# A helical minibinder against a pyridoxamine 5'-phosphate oxidase-like protein

The target, a pyridoxamine 5'-phosphate oxidase-like protein from Glycomyces: MENKRVPEELDPEAALGLLDRAEFGRVAFLADGVPTVRPVNHVLLDGRIVVFTRHTSALGRAVRRQADVQVAYQADQIDPGTRTGWSVLVAGTAADVSRGPHAAQLGLQVQSWMKLPLDMVIAIEPQEVTGLRLAAESGGPR

The starting binder, 69 residues long: DKREEIETIAKILFALFLASLSRFLSALLYSSNGSPDFDSLDDSDFSFLASFAQQYADVLRRYRRRYRR

Folding the sequences together gives this model.
């Protein structure tokens, strides 16, 4: 019996579903022209990746200087025991939405979290979404 | 301009690829007792790593396509 694991490309909806199940990922952007990667926690809300941070963070400073900052976002999970898992990669734009027209919906979450040291809400609008899954082949019972 | 935007996305995708690659290599090698074991990698592992790299190349290609018009 072969213990095969097979890579599978996921459509964007399935990929975002996996990303939604993860609690954190990595955002990449330019900080003063330098490629910069930061771990962040996220939620998926209305098709956007929503990140909460401080206005003093590298990401916070980038989105304060410029509307629609180009970003890439990646989340993954690999089970080292089975060597199966997935990777979701998103390219899109990040913007400060703490004061945007959708702030009422996000504001309930922001107000709850503003009792914490986080004071800025950033939404990443996906432009390209790709997902990759490494799973065991469907094995019959045996 | 569009060239600058494509150069930006390429730079950040590459940085993100490198950060993510080390995580995957560690996970795939974990089967050894606390030490990496390159002999434990099989064809599925290499196929996954190739697909993982292609994931980033595909995003960059799609970005270039949207900015040609």
């Amino acid at each position: 019996m072969e213990n095969k694991r097979v890579p599978e490309e996921l459509d964007p909806e399935a990929a975002l579903g996996l990303l939604d199940r993860a609690e954190f990922g990595r955002v990449a952007f330019l900080a003063d022209g330098v490629p910069t990667v930061r771990p962040v926690n996220h939620v998926l809300l209305d098709g956007r990746i929503v990140v909460f941070t401080r206005h003093t963070s590298a990401l916070g400073r980038a989105v304060r200087r410029q509307a629609d900052v180009q970003v890439a976002y990646q989340a993954d999970q690999i089970d080292p025991g089975t060597r199966t898992g997935w990777s979701v990669l998103v390219a899109g734009t990040a913007a400060d939405v703490s004061r945007g027209p959708h702030a009422a919906q996000l504001g309930l979450q922001v107000q709850s979290w503003m009792k914490l040291p986080l004071d800025m809400v950033i939404a990443i609008e996906p432009q390209e979404v790709t997902g990759l899954r490494l799973a065991a082949e469907s094995g019959g019972p045996r | 301009d569009k060239r600058e935007e494509i150069e930006t996305i390429a730079k950040i995708l590459f940085a993100l690829f490198l950060a993510s690659l080390s995580r995957f290599l560690s996970a795939l090698l974990y089967s050894s007792n606390g030490s990496p074991d390159f002999d434990s990698l099989d064809d599925s592992d290499f196929s996954f790593l190739a697909s993982f790299a292609q994931q980033y190349a595909d995003v960059l290609r799609r970005y270039r396509r949207r900015y040609r018009r």

The site lay mostly on the target's β-strands. Binder helix 1 ran from target L30 and Q70, across A28 and A72, to I78. Helix 2 began beside target R5 and R83 and passed over L132, S87, T130 and L89 toward E128.

All structures here, and all gains, losses and ties in binding, were computed rather than measured. Each mutant was made from the current lead, the best design to that point, and compared with it. Substitutions always refer to the binder.

## The helices across the strands

The predicted effect of I12M/S31Y was weaker binding. Binder I12 had sat among target A28, F29, L30, V71 and A72; methionine reached Q70 but left L30 and A72. In the binder's loop, Y31 found target P80 and G81. A poorer fit at position 12 may have outweighed that addition, though the substitutions were not tested separately.

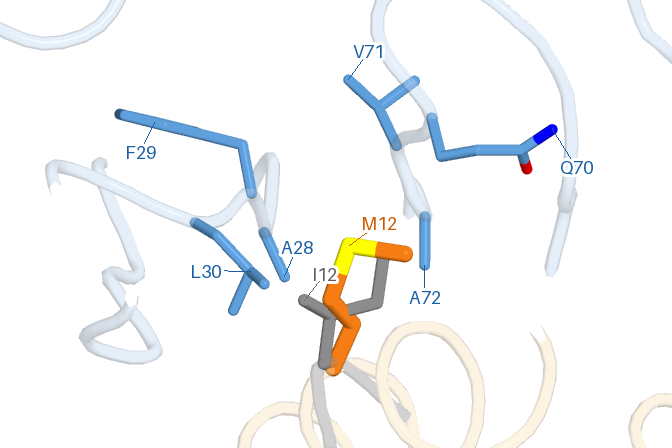
I12M, with the old side chain in gray, the new one in orange, and target A28, F29, L30, Q70, V71 and A72 in blue. Throughout, dashed lines are the polar contacts of just the one model drawn; a bond that most other predictions lack is treated as absent in the text.

E5L/Y30I was expected to lower affinity sharply, and the mutant could not be placed reliably on the target. Binder E5 had lain against target Q70 with a backbone hydrogen bond, while binder Y30 had no consistent partner. Those contacts did not explain so large a loss.

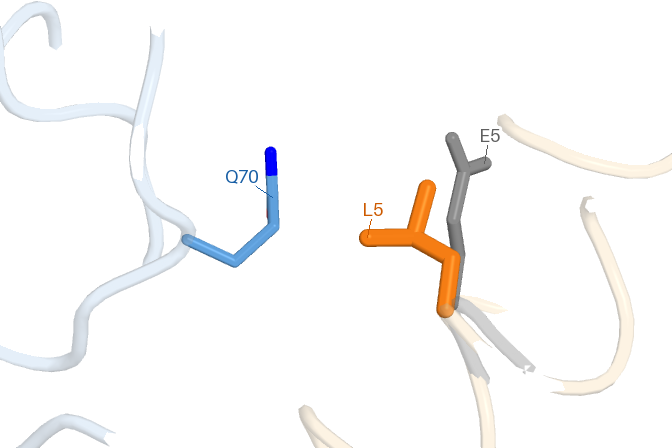
E5L beside target Q70.

With T8I/Q55Y, predicted binding deteriorated badly, leaving no dependable model of the complex. Binder T8 had touched target L30 and Q70, and binder Q55 had hydrogen-bonded to both backbone and side chains of target S87 and T130. A glutamine amide donates and accepts hydrogen bonds in little space, which a tyrosine could plausibly not reproduce.

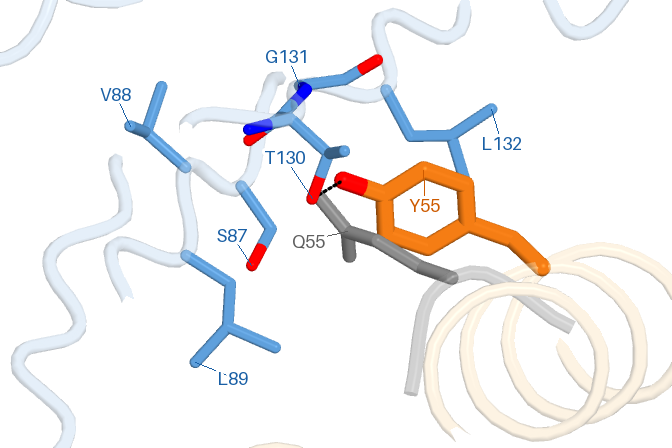
Q55Y among target S87, L89, T130 and L132.

My guess from the prediction was that I9V/L16K greatly weakened binding. No convincing bound arrangement emerged. Binder I9 had been marginal, but L16 had nestled against target R26, A28, A72, Y73 and Q74. Burying a positive charge there, next to an arginine, seemed the likelier cause.

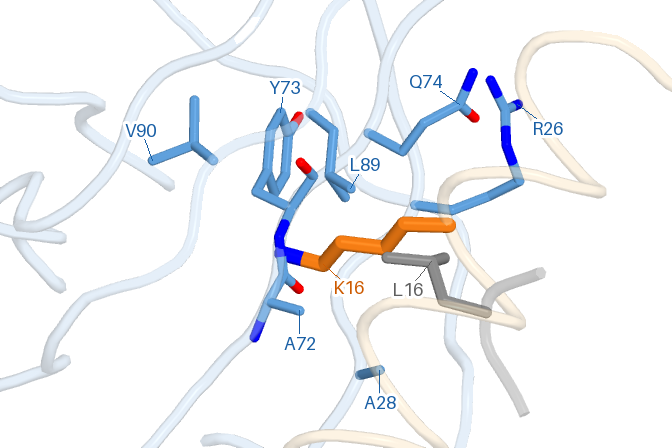
L16K laid onto the earlier design's pose, with target R26, A28, A72, Y73 and Q74.

## The patch around target I78 and R83

S47T/F48M left modelled binding flat, so the starting design remained the current lead. Binder F48 had covered target I78, L132 and L134; methionine kept L134 and reached target R5, while binder T47 settled against target P7. A flexible hydrophobic side chain could apparently stand in for the ring, at least in this pairing.

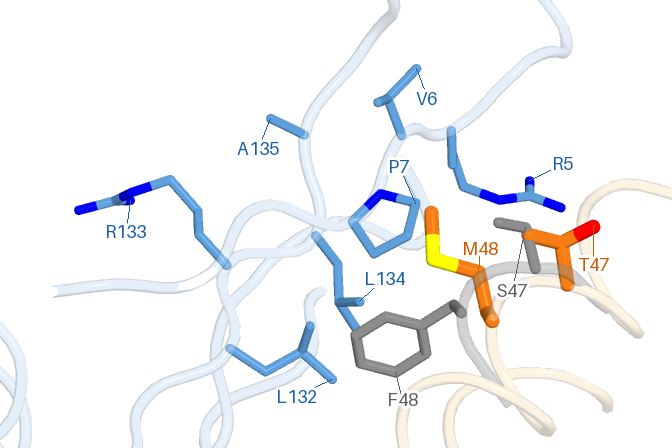
F48M and S47T with target R5, P7, L132 and L134.

The expected effect of D45N/F48Q was much weaker binding. The binder's position became uncertain. Asparagine lacked the charge with which binder D45 had paired with target R5 and R83, and glutamine brought a polar amide to the hydrophobic patch under binder position 48. Either could have been costly.

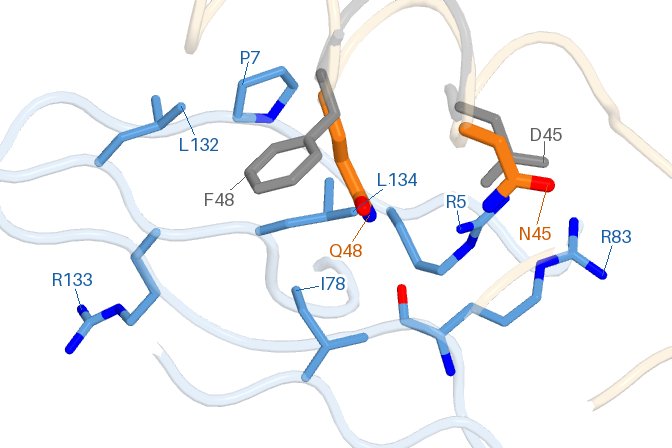
F48Q and D45N laid onto the earlier design's pose, with target R5, I78, R83, L132 and L134.

F24W/S40I was expected to leave affinity intact, and was not kept. Binder F24 had rested on target D76, I78 and S87, whereas tryptophan lay on I78 and G85. Binder position 40 still bonded to target R83 through its backbone, which probably made its side chain unimportant.

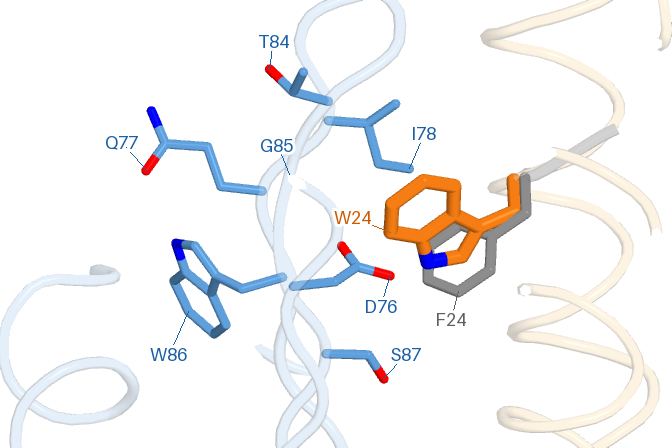
F24W near target D76, I78, G85 and S87.

## The surface around target L89

With L13A/Y67F, computed binding fell far below that of the current lead. Binder L13 had leaned on target L89, a contact the short alanine could not sustain. Neither ring at binder position 67 engaged the target consistently, so I suspected the lost hydrophobic packing at position 13.

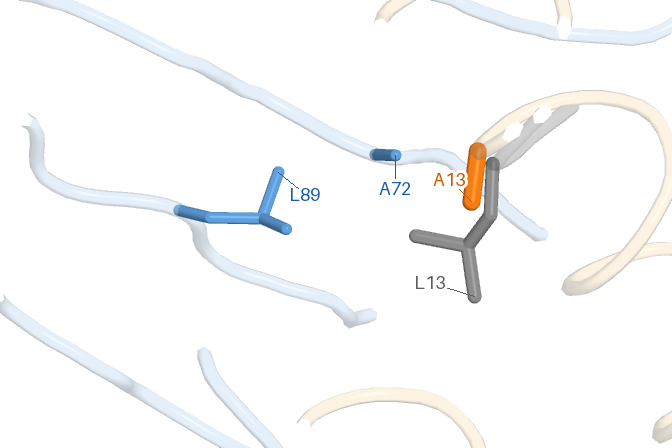
L13A opposite target A72 and L89.

My reading of the prediction was that I9M/Y56F strengthened binding, and this mutant became the current lead. Binder I9 had only grazed target Q70, V71 and A91; the longer methionine rested on A91, and binder L13 gained contact with target A72. Binder F56 stayed on target L89, now without a hydroxyl. Both substitutions plausibly suited this nonpolar surface, and neither could take sole credit.

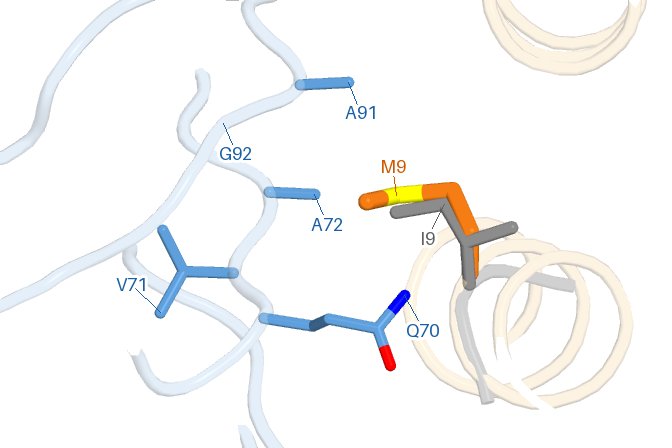
I9M with target Q70, V71, A72 and A91.

## The rim of the site

A15W/S40D left predicted binding level, and was not retained. Tryptophan lay against target P35, which alanine had only brushed, and binder D40 preserved the backbone bond to target R83. Extra bulk at this edge brought no evident benefit.

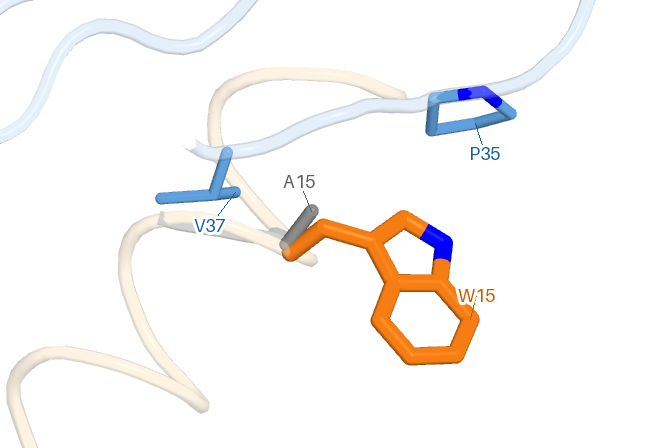
A15W beside target P35 and V37.

The predicted effect of S51V/Y63S was that binding weakened. Valine met the same target residues as serine had, P7 and L132. In the current lead, binder Y63 hydrogen-bonded to target Q70; S63 scarcely reached the target, and binder Y67 took over that bond. Removing the large ring seemed the more probable cost.

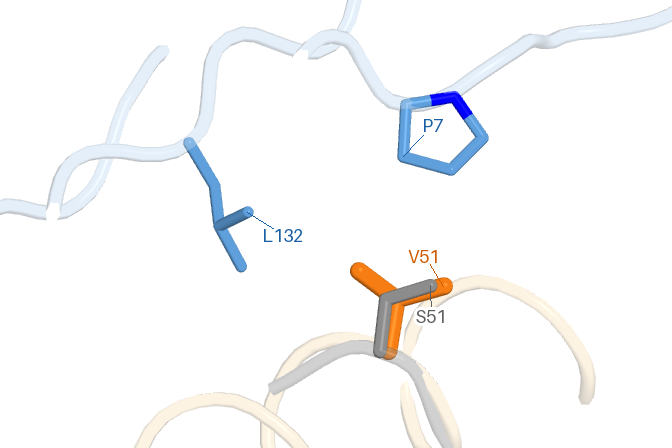
S51V with target P7 and L132.

D45A/R62K was expected to leave affinity about the same, and the current lead stood. Alanine gave up the salt bridges to target R5 and R83, while lysine kept the one to target E9 but lost a hydrogen bond to the target V129 backbone. The charge at binder position 45 thus looked dispensable, pointing to F48Q as the main problem in D45N/F48Q.

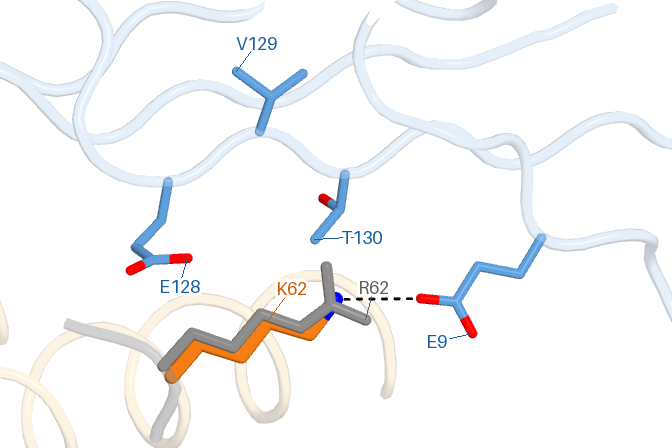
R62K among target E9, E128, V129 and T130.

## The strand face and its edges

With I12L/F52L, modelled binding held steady, and neither substitution was carried forward. Binder L12 kept most of isoleucine's partners, including target L30, which methionine had lost, and exchanged A72 for P35 and Q70. Binder position 52 shifted from target S87 to L132. Leucine seemed an adequate hydrophobic replacement in both places.

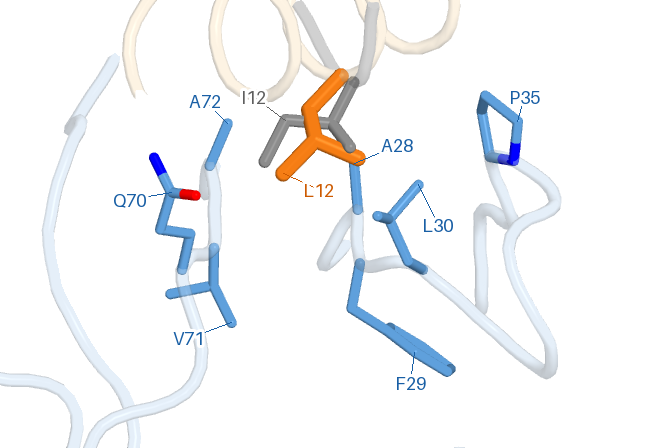
I12L among target A28, F29, L30, P35, Q70, V71 and A72.

My guess from the modelling was that Q55D/F56W severely weakened binding. The complex had no well-defined geometry. Aspartate is shorter than glutamine and, when charged, cannot donate hydrogen bonds, so it probably failed to link target S87 and T130. Tryptophan may also have crowded target L89.

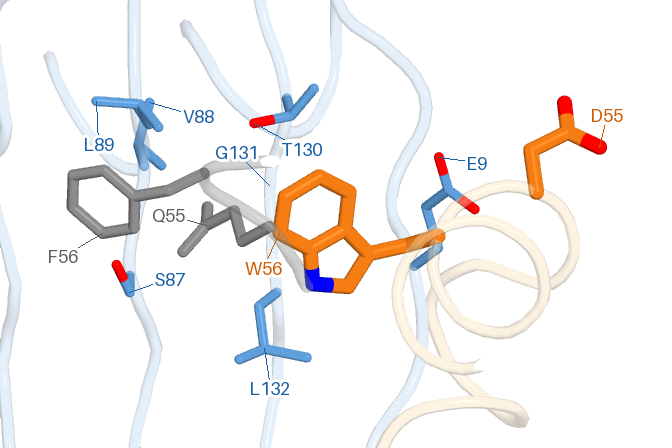
Q55D and F56W laid onto the earlier design's pose, with target E9, S87, L89 and T130.

E5R/D43S moved predicted binding up, and this mutant became the current lead. The new binder arginine kept glutamate's contact and backbone bond with target Q70. Binder D43 had lacked a regular partner, and serine only skimmed target E2. The contacts did not explain the gain, although a less negative binder might sit more comfortably near the target's acidic residues.

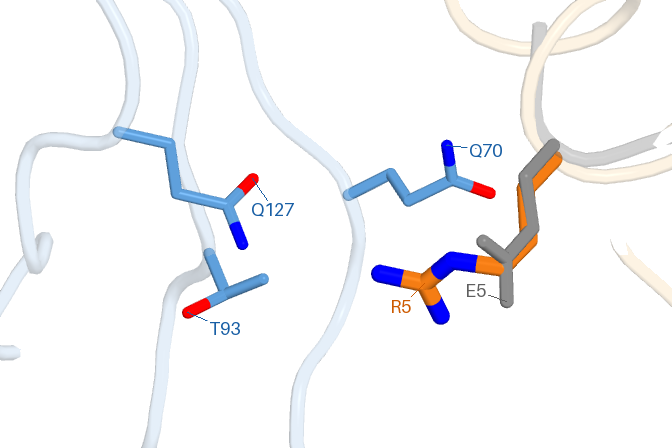
E5R with target Q70, T93 and Q127.

The computed effect of A27T/F52V was neither stronger nor weaker binding, and it was not kept. Threonine added target P80 to alanine's contact with I78, while valine withdrew from target S87 and hardly reached L132. As with F52L, the ring at binder position 52 appeared optional.

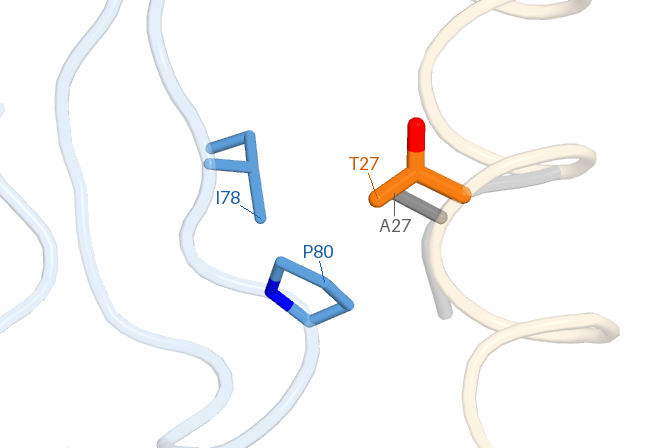
A27T beside target I78 and P80.

S20Q/Q55Y was expected to lower affinity. Yet binder Q20 extended serine's hydrogen bonding from target Q74 to R26 and D76, and binder Y55 bonded to the backbone of target S87, V88, L89 and T130. Meanwhile the bond to the T130 side chain disappeared, binder L16 lost target R26 and Y73, and binder F24 lost target D76. The larger residues may have made their new contacts at the expense of helix 1's fit.

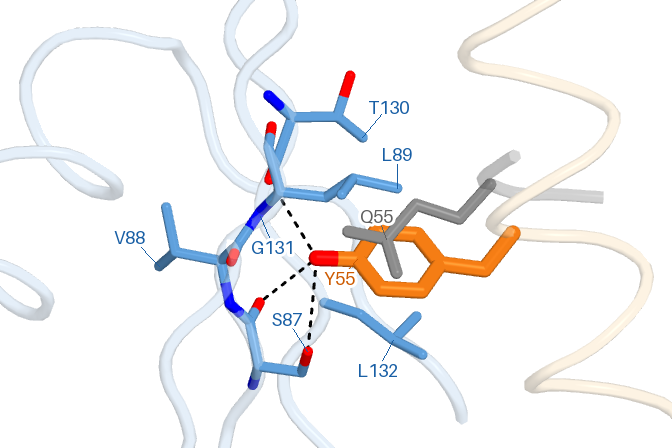
Q55Y with target S87, V88, L89, T130, G131 and L132.

With L13F/F48S, computed binding deteriorated. Binder F13 kept target A72 and L89 and added A91, but binder S48 held only target L134, giving up I78 and L132. Uncovering that hydrophobic patch was the simplest explanation, consistent with F48Q, though crowding by F13 remained possible.

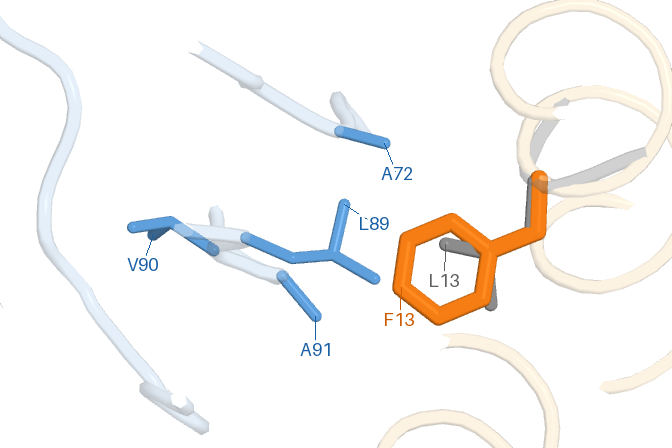
L13F opposite target A72, L89 and A91.

I took the prediction to mean that F24D/F56W drastically weakened binding. No trustworthy placement was found. Aspartate replaced a ring that had covered target I78 and would have put a negative charge beside target D76. F56W, opposite target L89, again accompanied a large loss, but its own share could not be separated.

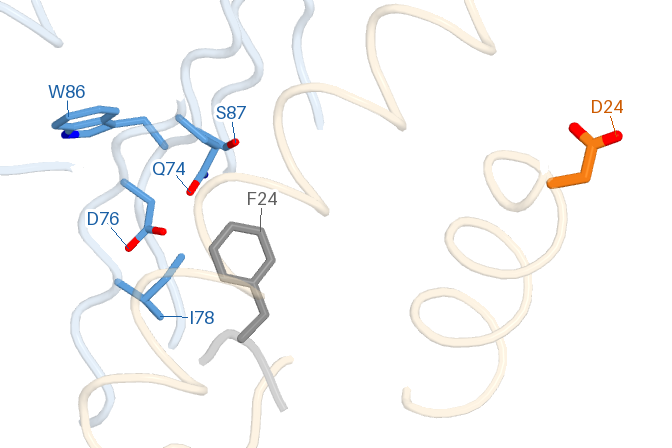
F24D laid onto the earlier design's pose, with target D76, I78 and S87.

## The whole interface

The best design carried E5R/I9M/D43S/Y56F, had a confidently modelled interface, and was predicted to bind better than the starting binder.

Its sequence: DKRERIETMAKILFALFLASLSRFLSALLYSSNGSPDFDSLDSSDFSFLASFAQQFADVLRRYRRRYRR

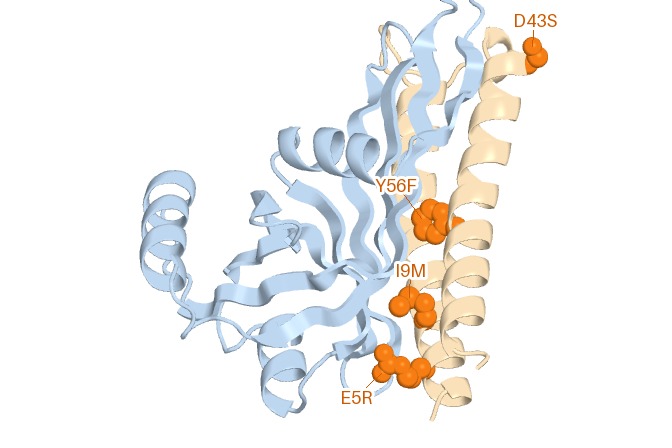
The final complex, with the target in pale blue, the binder in pale orange and the side chains that differ from the start as orange spheres.

The predictions favored a hydrophobic face on binder helix 1: isoleucine or leucine at 12 against target A28 and L30, leucines at 13 and 16 around target A72, and an aromatic ring at 24 over target I78. On helix 2 they favored phenylalanine or methionine at 48, by target L134, and glutamine at 55 to link target S87 and T130. Binder M9 with F56, facing target A91 and L89, helped as a pair, as did binder R5 with S43. Binder positions 15, 27, 40, 45, 52 and 62 tolerated some variation.

Because substitutions always came in pairs, preferences at single positions remained inferences. With that caution, the predictions favored avoiding charge at binder positions 16 and 24, a very small side chain at 13 or 63, a polar one at 48, tyrosine or aspartate at 55, and possibly tryptophan at 56.